The target was the EIIA component of the ascorbate-specific phosphotransferase system from Listeria. Its binding site combined a loop rich in aromatic and aliphatic residues with neighbouring loops, helices and strands.

Target sequence: MTSKKIIRIHSYLQKEDMQVLQEHFQMKLVTNRKQAIDKFSEIMNIISENTQITNLSKLELDLLDVLTKQPKKEHIELPEIEFKEQLIVTKKHVNTWQQAIRLGTEVLFQTGCIEKRYTEKIIQNLKAFGPYMVIAPGIVLAHASPKDGVLKDSMAVTVLEEGISFFDRYGEPVRLIFTLAFESKEARRLVEQLMKVVLNEEQVSRILSAKSHKDIYNYTKSAIYE

The starting binder, a 124-residue nanobody: QVQLQESGGGLVQAGGSLRLSCTTSGRTFMIYLMSWFRQAPGEEREFVGAIHLRKGYTYYADSVKGRFTISRDNAKNTFYLQMNSLKTEDTAVYYCAALTLNNLFDFDDPAAYWGQGTQVTVSS

Predicted starting complex, target first:
Amino acid sequence: MTSKKIIRIHSYLQKEDMQVLQEHFQMKLVTNRKQAIDKFSEIMNIISENTQITNLSKLELDLLDVLTKQPKKEHIELPEIEFKEQLIVTKKHVNTWQQAIRLGTEVLFQTGCIEKRYTEKIIQNLKAFGPYMVIAPGIVLAHASPKDGVLKDSMAVTVLEEGISFFDRYGEPVRLIFTLAFESKEARRLVEQLMKVVLNEEQVSRILSAKSHKDIYNYTKSAIYE
Amino acid sequence: QVQLQESGGGLVQAGGSLRLSCTTSGRTFMIYLMSWFRQAPGEEREFVGAIHLRKGYTYYADSVKGRFTISRDNAKNTFYLQMNSLKTEDTAVYYCAALTLNNLFDFDDPAAYWGQGTQVTVSS
């Protein structure tokens, strides 16, 4: 009866509200990312005026996902970056979260992907702005501005056996760190794919339980590139 | 853009409680992380706590863990900092900050949107 997209929206709405939304969706003929984002606030206002929203965060994310998805080719072209098995780091233990950050940045530095000042900028940003790089329990996307020492588009992955606290000693210790050095706008598109990986508990568990650098690399590459 | 306004600050005796509010407006759907910071005179800004909006994970500085709680009111675009068992060292200007999804995609500047701050004074 209902399409996959309609079912997601219907979980927040009454039948009368669906009629209003369907009329407005028919007005959206061309969906590029900018146009869809510009229409998002208008759609949220219509929903709010005609319904009682029970889970605002879920509705916002699901609607944004629907509005920004295009009719797709079966093949999605993703950019190449410097990401190889040698950019996997495993460690049993570190004493500080700064040491955890340096594991990934050191391997990027030694392979000519970043300058040392990029490492220091990441650490300075975490001190200044708090845990914004902790994007899920136990997971960090370490990054800074590419103007602060990125030499080529690259990524490192750090897996810790014993997690380390980032700002909340009682929270989930960080075990998984993606160190991102993305200069080009093309490489930054990989962040969307990486977010899908880190929010997928099964894929995170597979990476964390991997037995070798080769397995960590293959699981991560497969999860991003499919 | 995103605008933030704090409210609820004031004078309270040690051991008391306050609830701070951060009301958001504008393109609020883009907010990824809501944070609370505080700054006492002559000191650097200190992280207090944060909530990630996708799954509601919360983080707290060690100095406030167990005493402060962050929550969200879906209907009012408002985030709260419930402060219990207040101590004189909690005296500061409290700021809310929002990071948007654009910050994750832009990498150039992790600039948060900041409120103007609300004074909390804890007397003995």
């Amino acid at each position: 009866m209902t399409s996959k997209k309609i079912i997601r929206i219907h979980s927040y709405l009454q039948k009368e509200d669906m009629q209003v939304l369907q009329e407005h969706f028919q007005m959206k003929l061309v969906t590029n990312r900018k146009q869809a984002i510009d229409k998002f606030s208008e759609i949220m206002n219509i929903i709010s005026e005609n319904t009682q929203i029970t889970n605002l965060s879920k509705l916002e994310l699901d609607l944004l996902d629907v509005l920004t998805k295009q009719p797709k080719k079966e093949h999605i072209e993703l950019p190449e970056i410097e990401f190889k098995e040698q950019l996997i780091v495993t460690k049993k233990h570190v004493n500080t979260w700064q040491q955890a950050i340096r594991l990934g940045t050191e391997v990027l530095f030694q392979t000519g992907c970043i300058e040392k000042r990029y490492t220091e900028k990441i650490i300075q940003n975490l001190k200044a702005f708090g845990p914004y790089m902790v994007i899920a329990p136990g997971i960090v996307l370490a990054h800074a501005s590419p103007k602060d020492g990125v030499l080529k588009d690259s990524m490192a992955v750090t897996v810790l056996e014993e997690g380390i606290s980032f700002f909340d000693r009682y929270g989930e210790p960080v075990r998984l760190i993606f160190t991102l050095a993305f200069e080009s706008k093309e490489a930054r598109r990989l962040v969307e794919q990486l977010m899908k990986v880190v929010l997928n508990e099964e894929q995170v568990s597979r990476i964390l339980s991997a037995k070798s650098h080769k397995d960590i690399y293959n699981y991560t590459k497969s999860a991003i590139y499919e | 853009q995103v605008q933030l306004q704090e409210s609820g600050g004031g004078l309270v005796q040690a051991g008391g409680s306050l609830r701070l509010s951060c009301t958001t407006s504008g393109r609020t759907f883009m907010i990824y992380l809501m944070s609370w910071f505080r700054q006492a005179p002559g000191e650097e800004r200190e992280f207090v706590g944060a909530i990630h909006l996708r799954k509601g994970y919360t983080y707290y500085a060690d100095s406030v863990k167990g005493r402060f709680t962050i929550s969200r009111d879906n209907a009012k675009n408002t985030f709260y900092l419930q402060m219990n068992s207040l101590k004189t060292e909690d005296t500061a200007v409290y700021y809310c900050a929002a990071l948007t999804l654009n910050n994750l995609f832009d990498f150039d500047d992790p600039a948060a949107y900041w409120g103007q701050g609300t004074q909390v004074t804890v007397s003995s």

All structures and outcomes here were computed from models of the complex, not measured. Numbering runs sequentially along each chain and follows no antibody scheme.

In the starting model, binder Leu33, Phe37, Phe47, Leu99 and Pro110 gathered around the target stretch from Phe129 to Tyr132. Binder Lys55 and Asp106 formed salt bridges with target Glu201 and Arg188, respectively. This design served as the first lead.

The p.Tyr57Ser variant, in CDR2, was predicted to associate with the target about as readily as the current lead. The tyrosine had rested on target Pro137, which the short serine only grazed, and the salt bridge from binder Asp106 disappeared. Neither contact seemed essential in this setting, and the lead was unchanged.

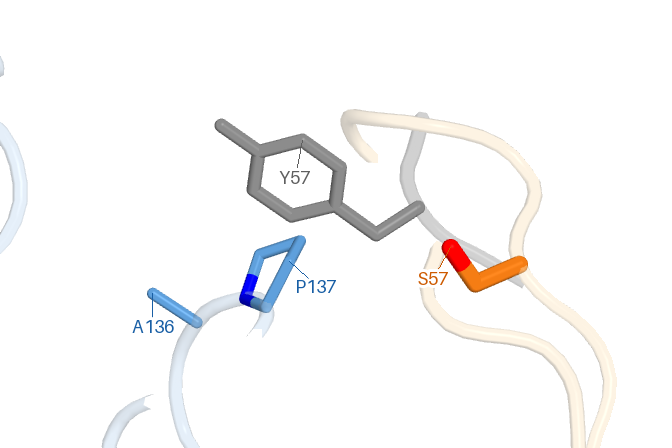
The p.Tyr57Ser replacement, with the old side chain gray, the new one orange, and target Ala136 and Pro137 blue. The close-ups each come from a single predicted structure, whose polar contacts are dashed; some don't hold up in repeat predictions, and the text doesn't count them.

In CDR1, p.Tyr32Arg left the binder's modelled hold about as it was. The ring had lain against target Ile135, whereas arginine hardly reached it and the binder shifted. That packing apparently contributed little here, and the replacement was not kept.

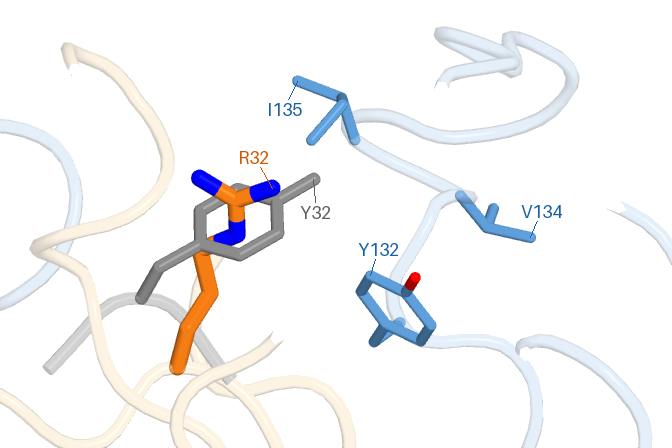
Binder p.Tyr32Arg beside target Tyr132, Val134 and Ile135.

With p.Arg27Asn in CDR1 and p.Tyr59Arg in CDR2, binding was expected to be poorer. Binder Arg27 had only brushed target Ile37 and Asp38, while Tyr59 had leaned on target Pro131 and Asp168. Losing that ring was a plausible cause, but the variant could not be placed reliably and neither change was tested alone. Both were dropped.

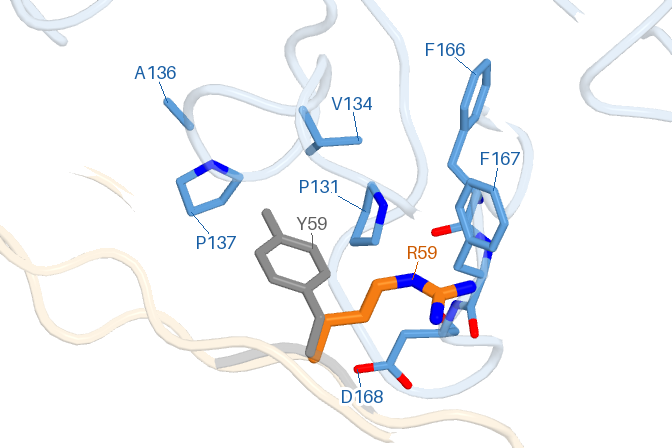
Binder p.Tyr59Arg, laid onto the earlier design's pose, near target Pro131, Phe167 and Asp168.

The CDR2 replacement p.His52Arg gave a binder predicted to be on par with the current lead. Arginine preserved the hydrogen bond to the backbone of target Val134 and added packing against Ile135. In the shifted pose, the framework gained contacts with target Ala128 and Phe167, but the bridge to Arg188 was lost. These may have cancelled out, and histidine stayed.

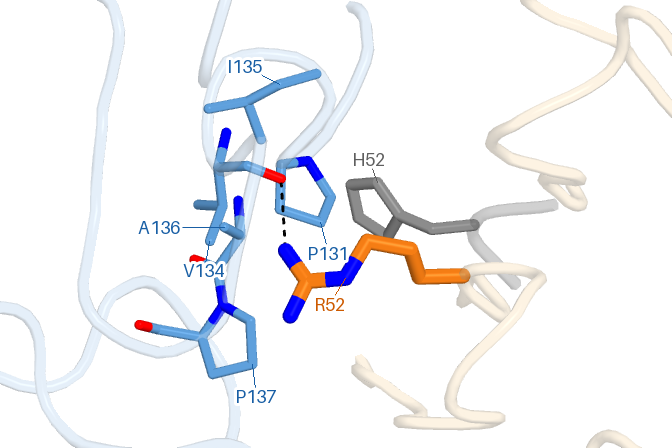
Binder p.His52Arg beside target Pro131, Val134 and Ile135.

Computed binding held steady for the CDR1 pair p.Phe29Arg and p.Tyr32Phe. Binder residue 29 moved from target Ile37 and Phe40 to Met44, and residue 32 from Ile135 to Tyr132. The binder resettled, gaining contacts with target Asp38, Ala128 and Phe167 while losing the Arg188 bridge. It looked like an even exchange, and the pair was not retained.

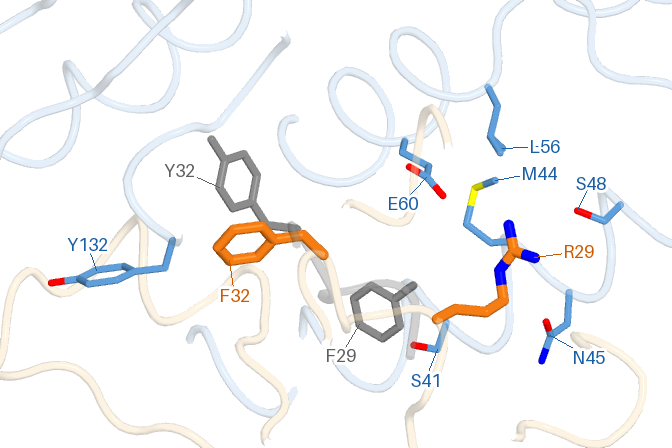
Binder p.Phe29Arg and p.Tyr32Phe with target Ser41, Met44 and Tyr132.

The p.Tyr32Ile variant was predicted to associate about as readily as the current lead, which stayed in place. Although hydrophobic, isoleucine made only glancing contact with target Ile135, and the Arg188 bridge was again absent. Close packing on Ile135 from this position seemed dispensable.

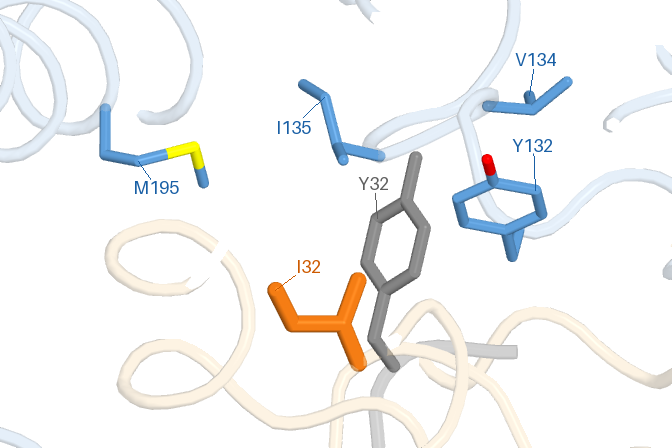
Binder p.Tyr32Ile near target Tyr132, Ile135 and Met195.

In CDR2, p.Arg54Ile left the modelled grip essentially unchanged. Arginine had lain against target Leu199, while the new residue made a backbone hydrogen bond to target Ser57 in a shifted pose. New contacts with target Ala128, Pro131 and Tyr132 may have been offset by binder Phe105 leaving target Val191. The replacement was set aside.

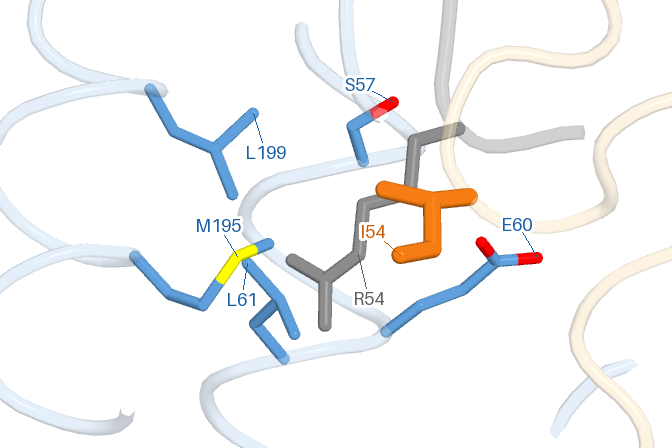
Binder p.Arg54Ile among target Ser57, Glu60 and Leu199.

With p.Leu104Ile in CDR3, binding was expected to be comparable. Leucine had no consistent partner, whereas isoleucine settled on target Met195. The binder moved and gained contacts elsewhere, but its neighbouring Phe105 and Asp106 lost their partners, suggesting another trade. Leucine was kept.

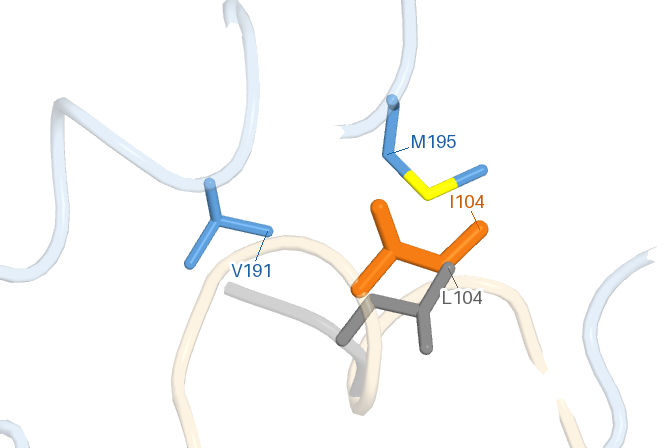
Binder p.Leu104Ile beside target Val191 and Met195.

Combining p.Leu53Arg in CDR2 with p.Leu99Trp in CDR3 gave a binder predicted to be far better. Neither residue at position 53 made a steady contact. Binder Leu99 had reached only target Tyr132, but tryptophan spanned both Phe129 and Tyr132. A broad indole against these rings was the likelier source of the gain, which came despite loss of the Arg188 bridge, although the replacements were not separated. Both entered the current lead.

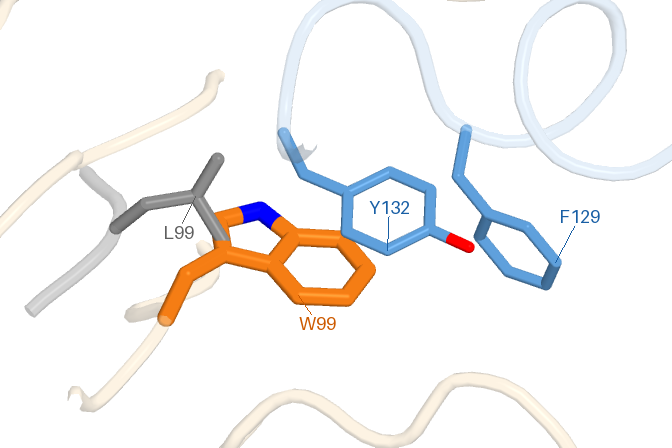
Binder p.Leu99Trp with target Phe129 and Tyr132.

Computed binding worsened sharply with p.Trp99Val and p.Asp109Glu in CDR3. Valine kept target Tyr132 but lost Phe129, and glutamate gave up the aspartate's faint contact with target Lys121. As the pose shifted, binder Pro110 left both target rings and the Glu201 bridge broke. This fitted a need for a large side chain at 99, without excluding an effect from 109. The pair was discarded.

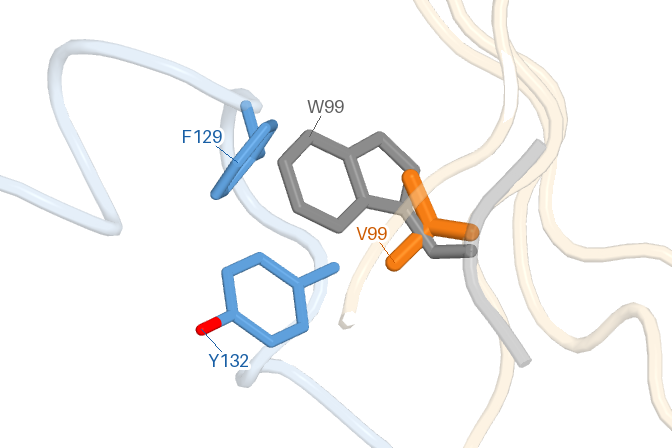
Binder p.Trp99Val by target Phe129 and Tyr132, with the old binder laid onto the new pose.

The p.Phe105Gly variant, in CDR3, was predicted to associate more readily and became the current lead. Local contacts did not explain this: phenylalanine had nestled among target His143, Leu180, Phe182, Arg188 and Val191, while glycine merely skimmed the last two. Removing the ring may have let the binder reseat. Binder Leu33 gained target Pro131 and Tyr170, and Phe47 gained Phe129, although the hydrogen bond to target Val134 and the Glu201 bridge were lost.

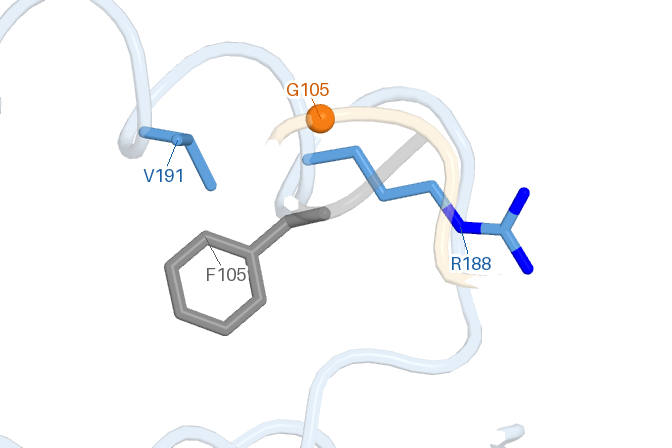
Binder p.Phe105Gly by target Arg188 and Val191, with the old binder laid onto the new pose.

In CDR2, p.His52Tyr loosened the predicted hold and was not kept. Histidine now lay against target Tyr170, whereas tyrosine turned to Val134, packing there and hydrogen bonding to its backbone. Binder Leu33 and Tyr57 also lost Tyr170, suggesting that the cluster around this target ring was worth more than the regained bond.

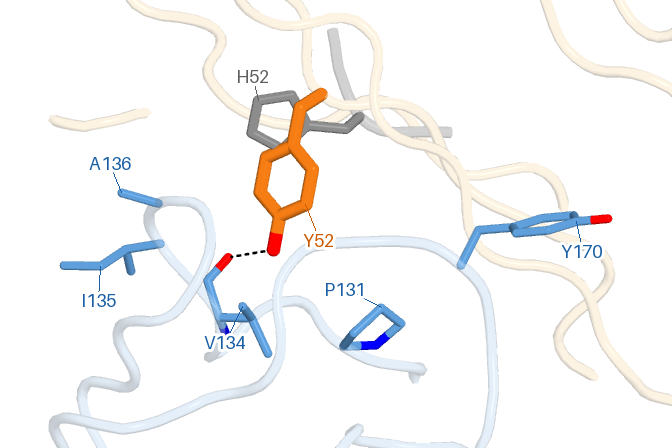
Binder p.His52Tyr near target Pro131, Val134 and Tyr170.

With p.Phe29Tyr and p.Trp99Tyr, binding was expected to be poorer. Binder Tyr29 retained target Phe40 but lost Ile37 and Leu64. Binder Tyr99 stayed on target Tyr132 but exchanged packing on Phe129 for a hydrogen bond to its backbone. Contacts with target Tyr170 also thinned. Reduced nonpolar packing at either position could have been responsible, and neither replacement was adopted.

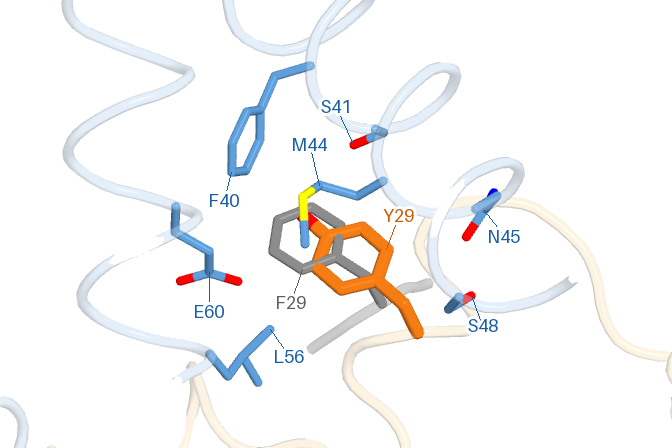
Binder p.Phe29Tyr near target Phe40, Ser41 and Met44.

Pairing p.Phe29Leu with the CDR3 replacement p.Asp108Thr gave a binder predicted to be weaker than the current lead. Leucine abandoned target Ile37, Phe40 and Leu64 and scarcely met Glu60, while residue 108 remained at the fringe of target Ser145. The pose shifted, costing binder Leu33, Phe47 and Ala50 some packing. The contacts pointed towards position 29 without isolating it, and the pair was dropped.

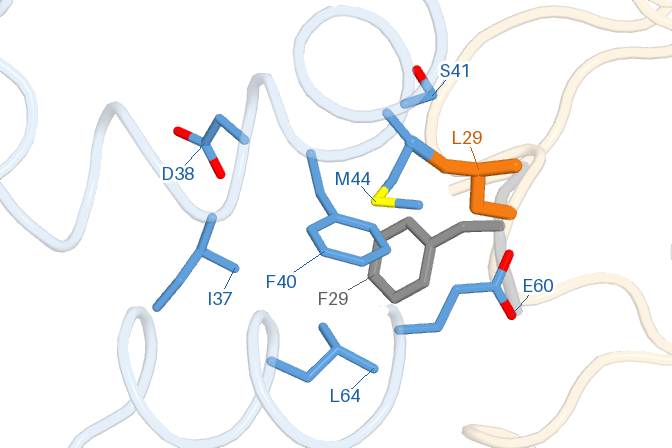
Binder p.Phe29Leu with target Ile37, Phe40, Glu60 and Leu64.

Computed binding improved with p.Pro110Gly in CDR3, which was carried forward. Proline had sat against target Phe129, and glycine kept little of that contact. However, adjacent binder Asp109 gained a salt bridge to target Lys121, and binder Met30 and Arg54 reached target Leu64 and Leu56, respectively. Releasing proline's backbone constraint may have allowed a better fit.

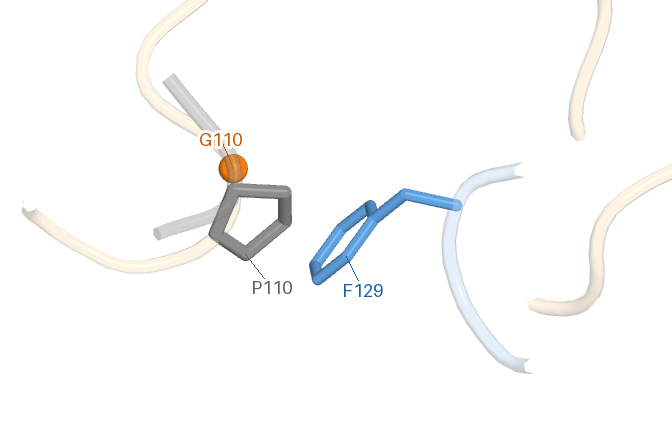
Binder p.Pro110Gly beside target Phe129.

The variant with p.Phe29Arg and p.Tyr59Asn was predicted to associate about as readily as the current lead. Arginine traded target Phe40 and Leu64 for Ser41, which lost its hydrogen bond from binder Thr28. Asparagine kept target Phe167 but not Asp168 or Tyr170. The contacts did not show why these losses were tolerated, and the lead stood.

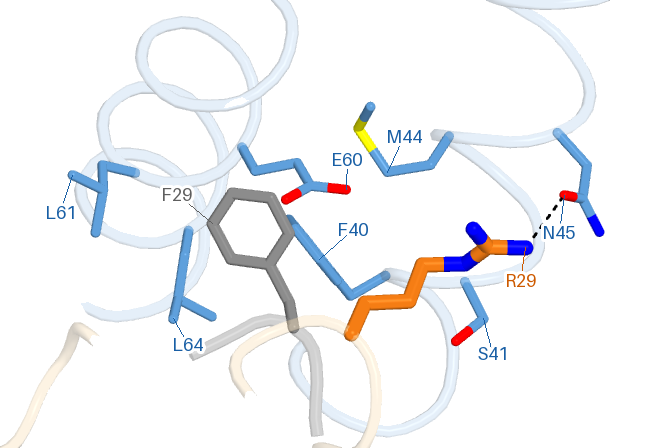
Binder p.Phe29Arg near target Phe40, Ser41 and Leu64.

On its own, p.Tyr32Phe left the modelled hold far looser and was rejected. Phenylalanine still lay against target Tyr132 and Ile135, but lacked the hydroxyl, and the hydrogen bond to the Tyr132 backbone vanished. Contacts with target Tyr170 and Asp168 were lost too. The bond probably anchored this pose. It was absent from the starting design, which could explain why earlier replacements at 32 were tolerated.

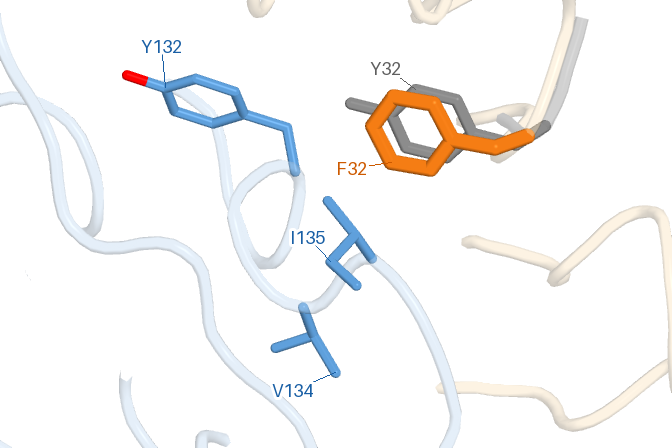
Binder p.Tyr32Phe beside target Tyr132, Val134 and Ile135.

The best design overall carried p.Leu53Arg, p.Leu99Trp, p.Phe105Gly and p.Pro110Gly. It was predicted to bind far better than the start, with a confidently modelled interface.

Final sequence: QVQLQESGGGLVQAGGSLRLSCTTSGRTFMIYLMSWFRQAPGEEREFVGAIHRRKGYTYYADSVKGRFTISRDNAKNTFYLQMNSLKTEDTAVYYCAAWTLNNLGDFDDGAAYWGQGTQVTVSS

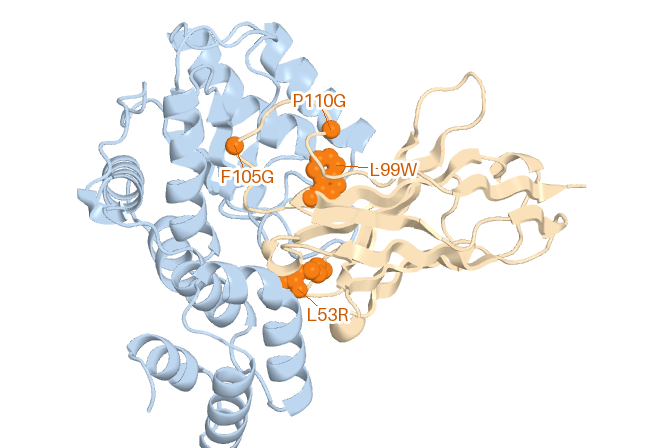
The whole final complex, with the target pale blue, the binder pale orange and side chains that differ from the start as orange spheres.

For this target, the predictions favored broad nonpolar coverage of Phe129 through Tyr132, supplied by binder Leu33, Phe37, Phe47, Ala50 and Trp99. They favored tyrosine at binder position 32 for its bond to the target backbone, and Leu33, His52, Tyr57 and Tyr59 clustered around target Tyr170. In CDR3, glycine was preferred at 105 and 110, with binder Phe107 occupying much of the hydrophobic patch once covered by Phe105. Binder Arg53, Lys65 and Asp109 paired with target Glu60, Asp168 and Lys121, respectively, although none of these bridges was tested alone.

In this pose, the models argued against removing the hydroxyl at binder position 32 or placing tyrosine at 52. Less certainly, because the evidence came from paired replacements, they disfavored smaller residues at 99 and arginine at 59. Position 29 gave mixed results and no clear requirement. Added contacts alone often brought no predicted gain, so each side chain was best judged by how the whole binder then sat on the target's aromatic residues.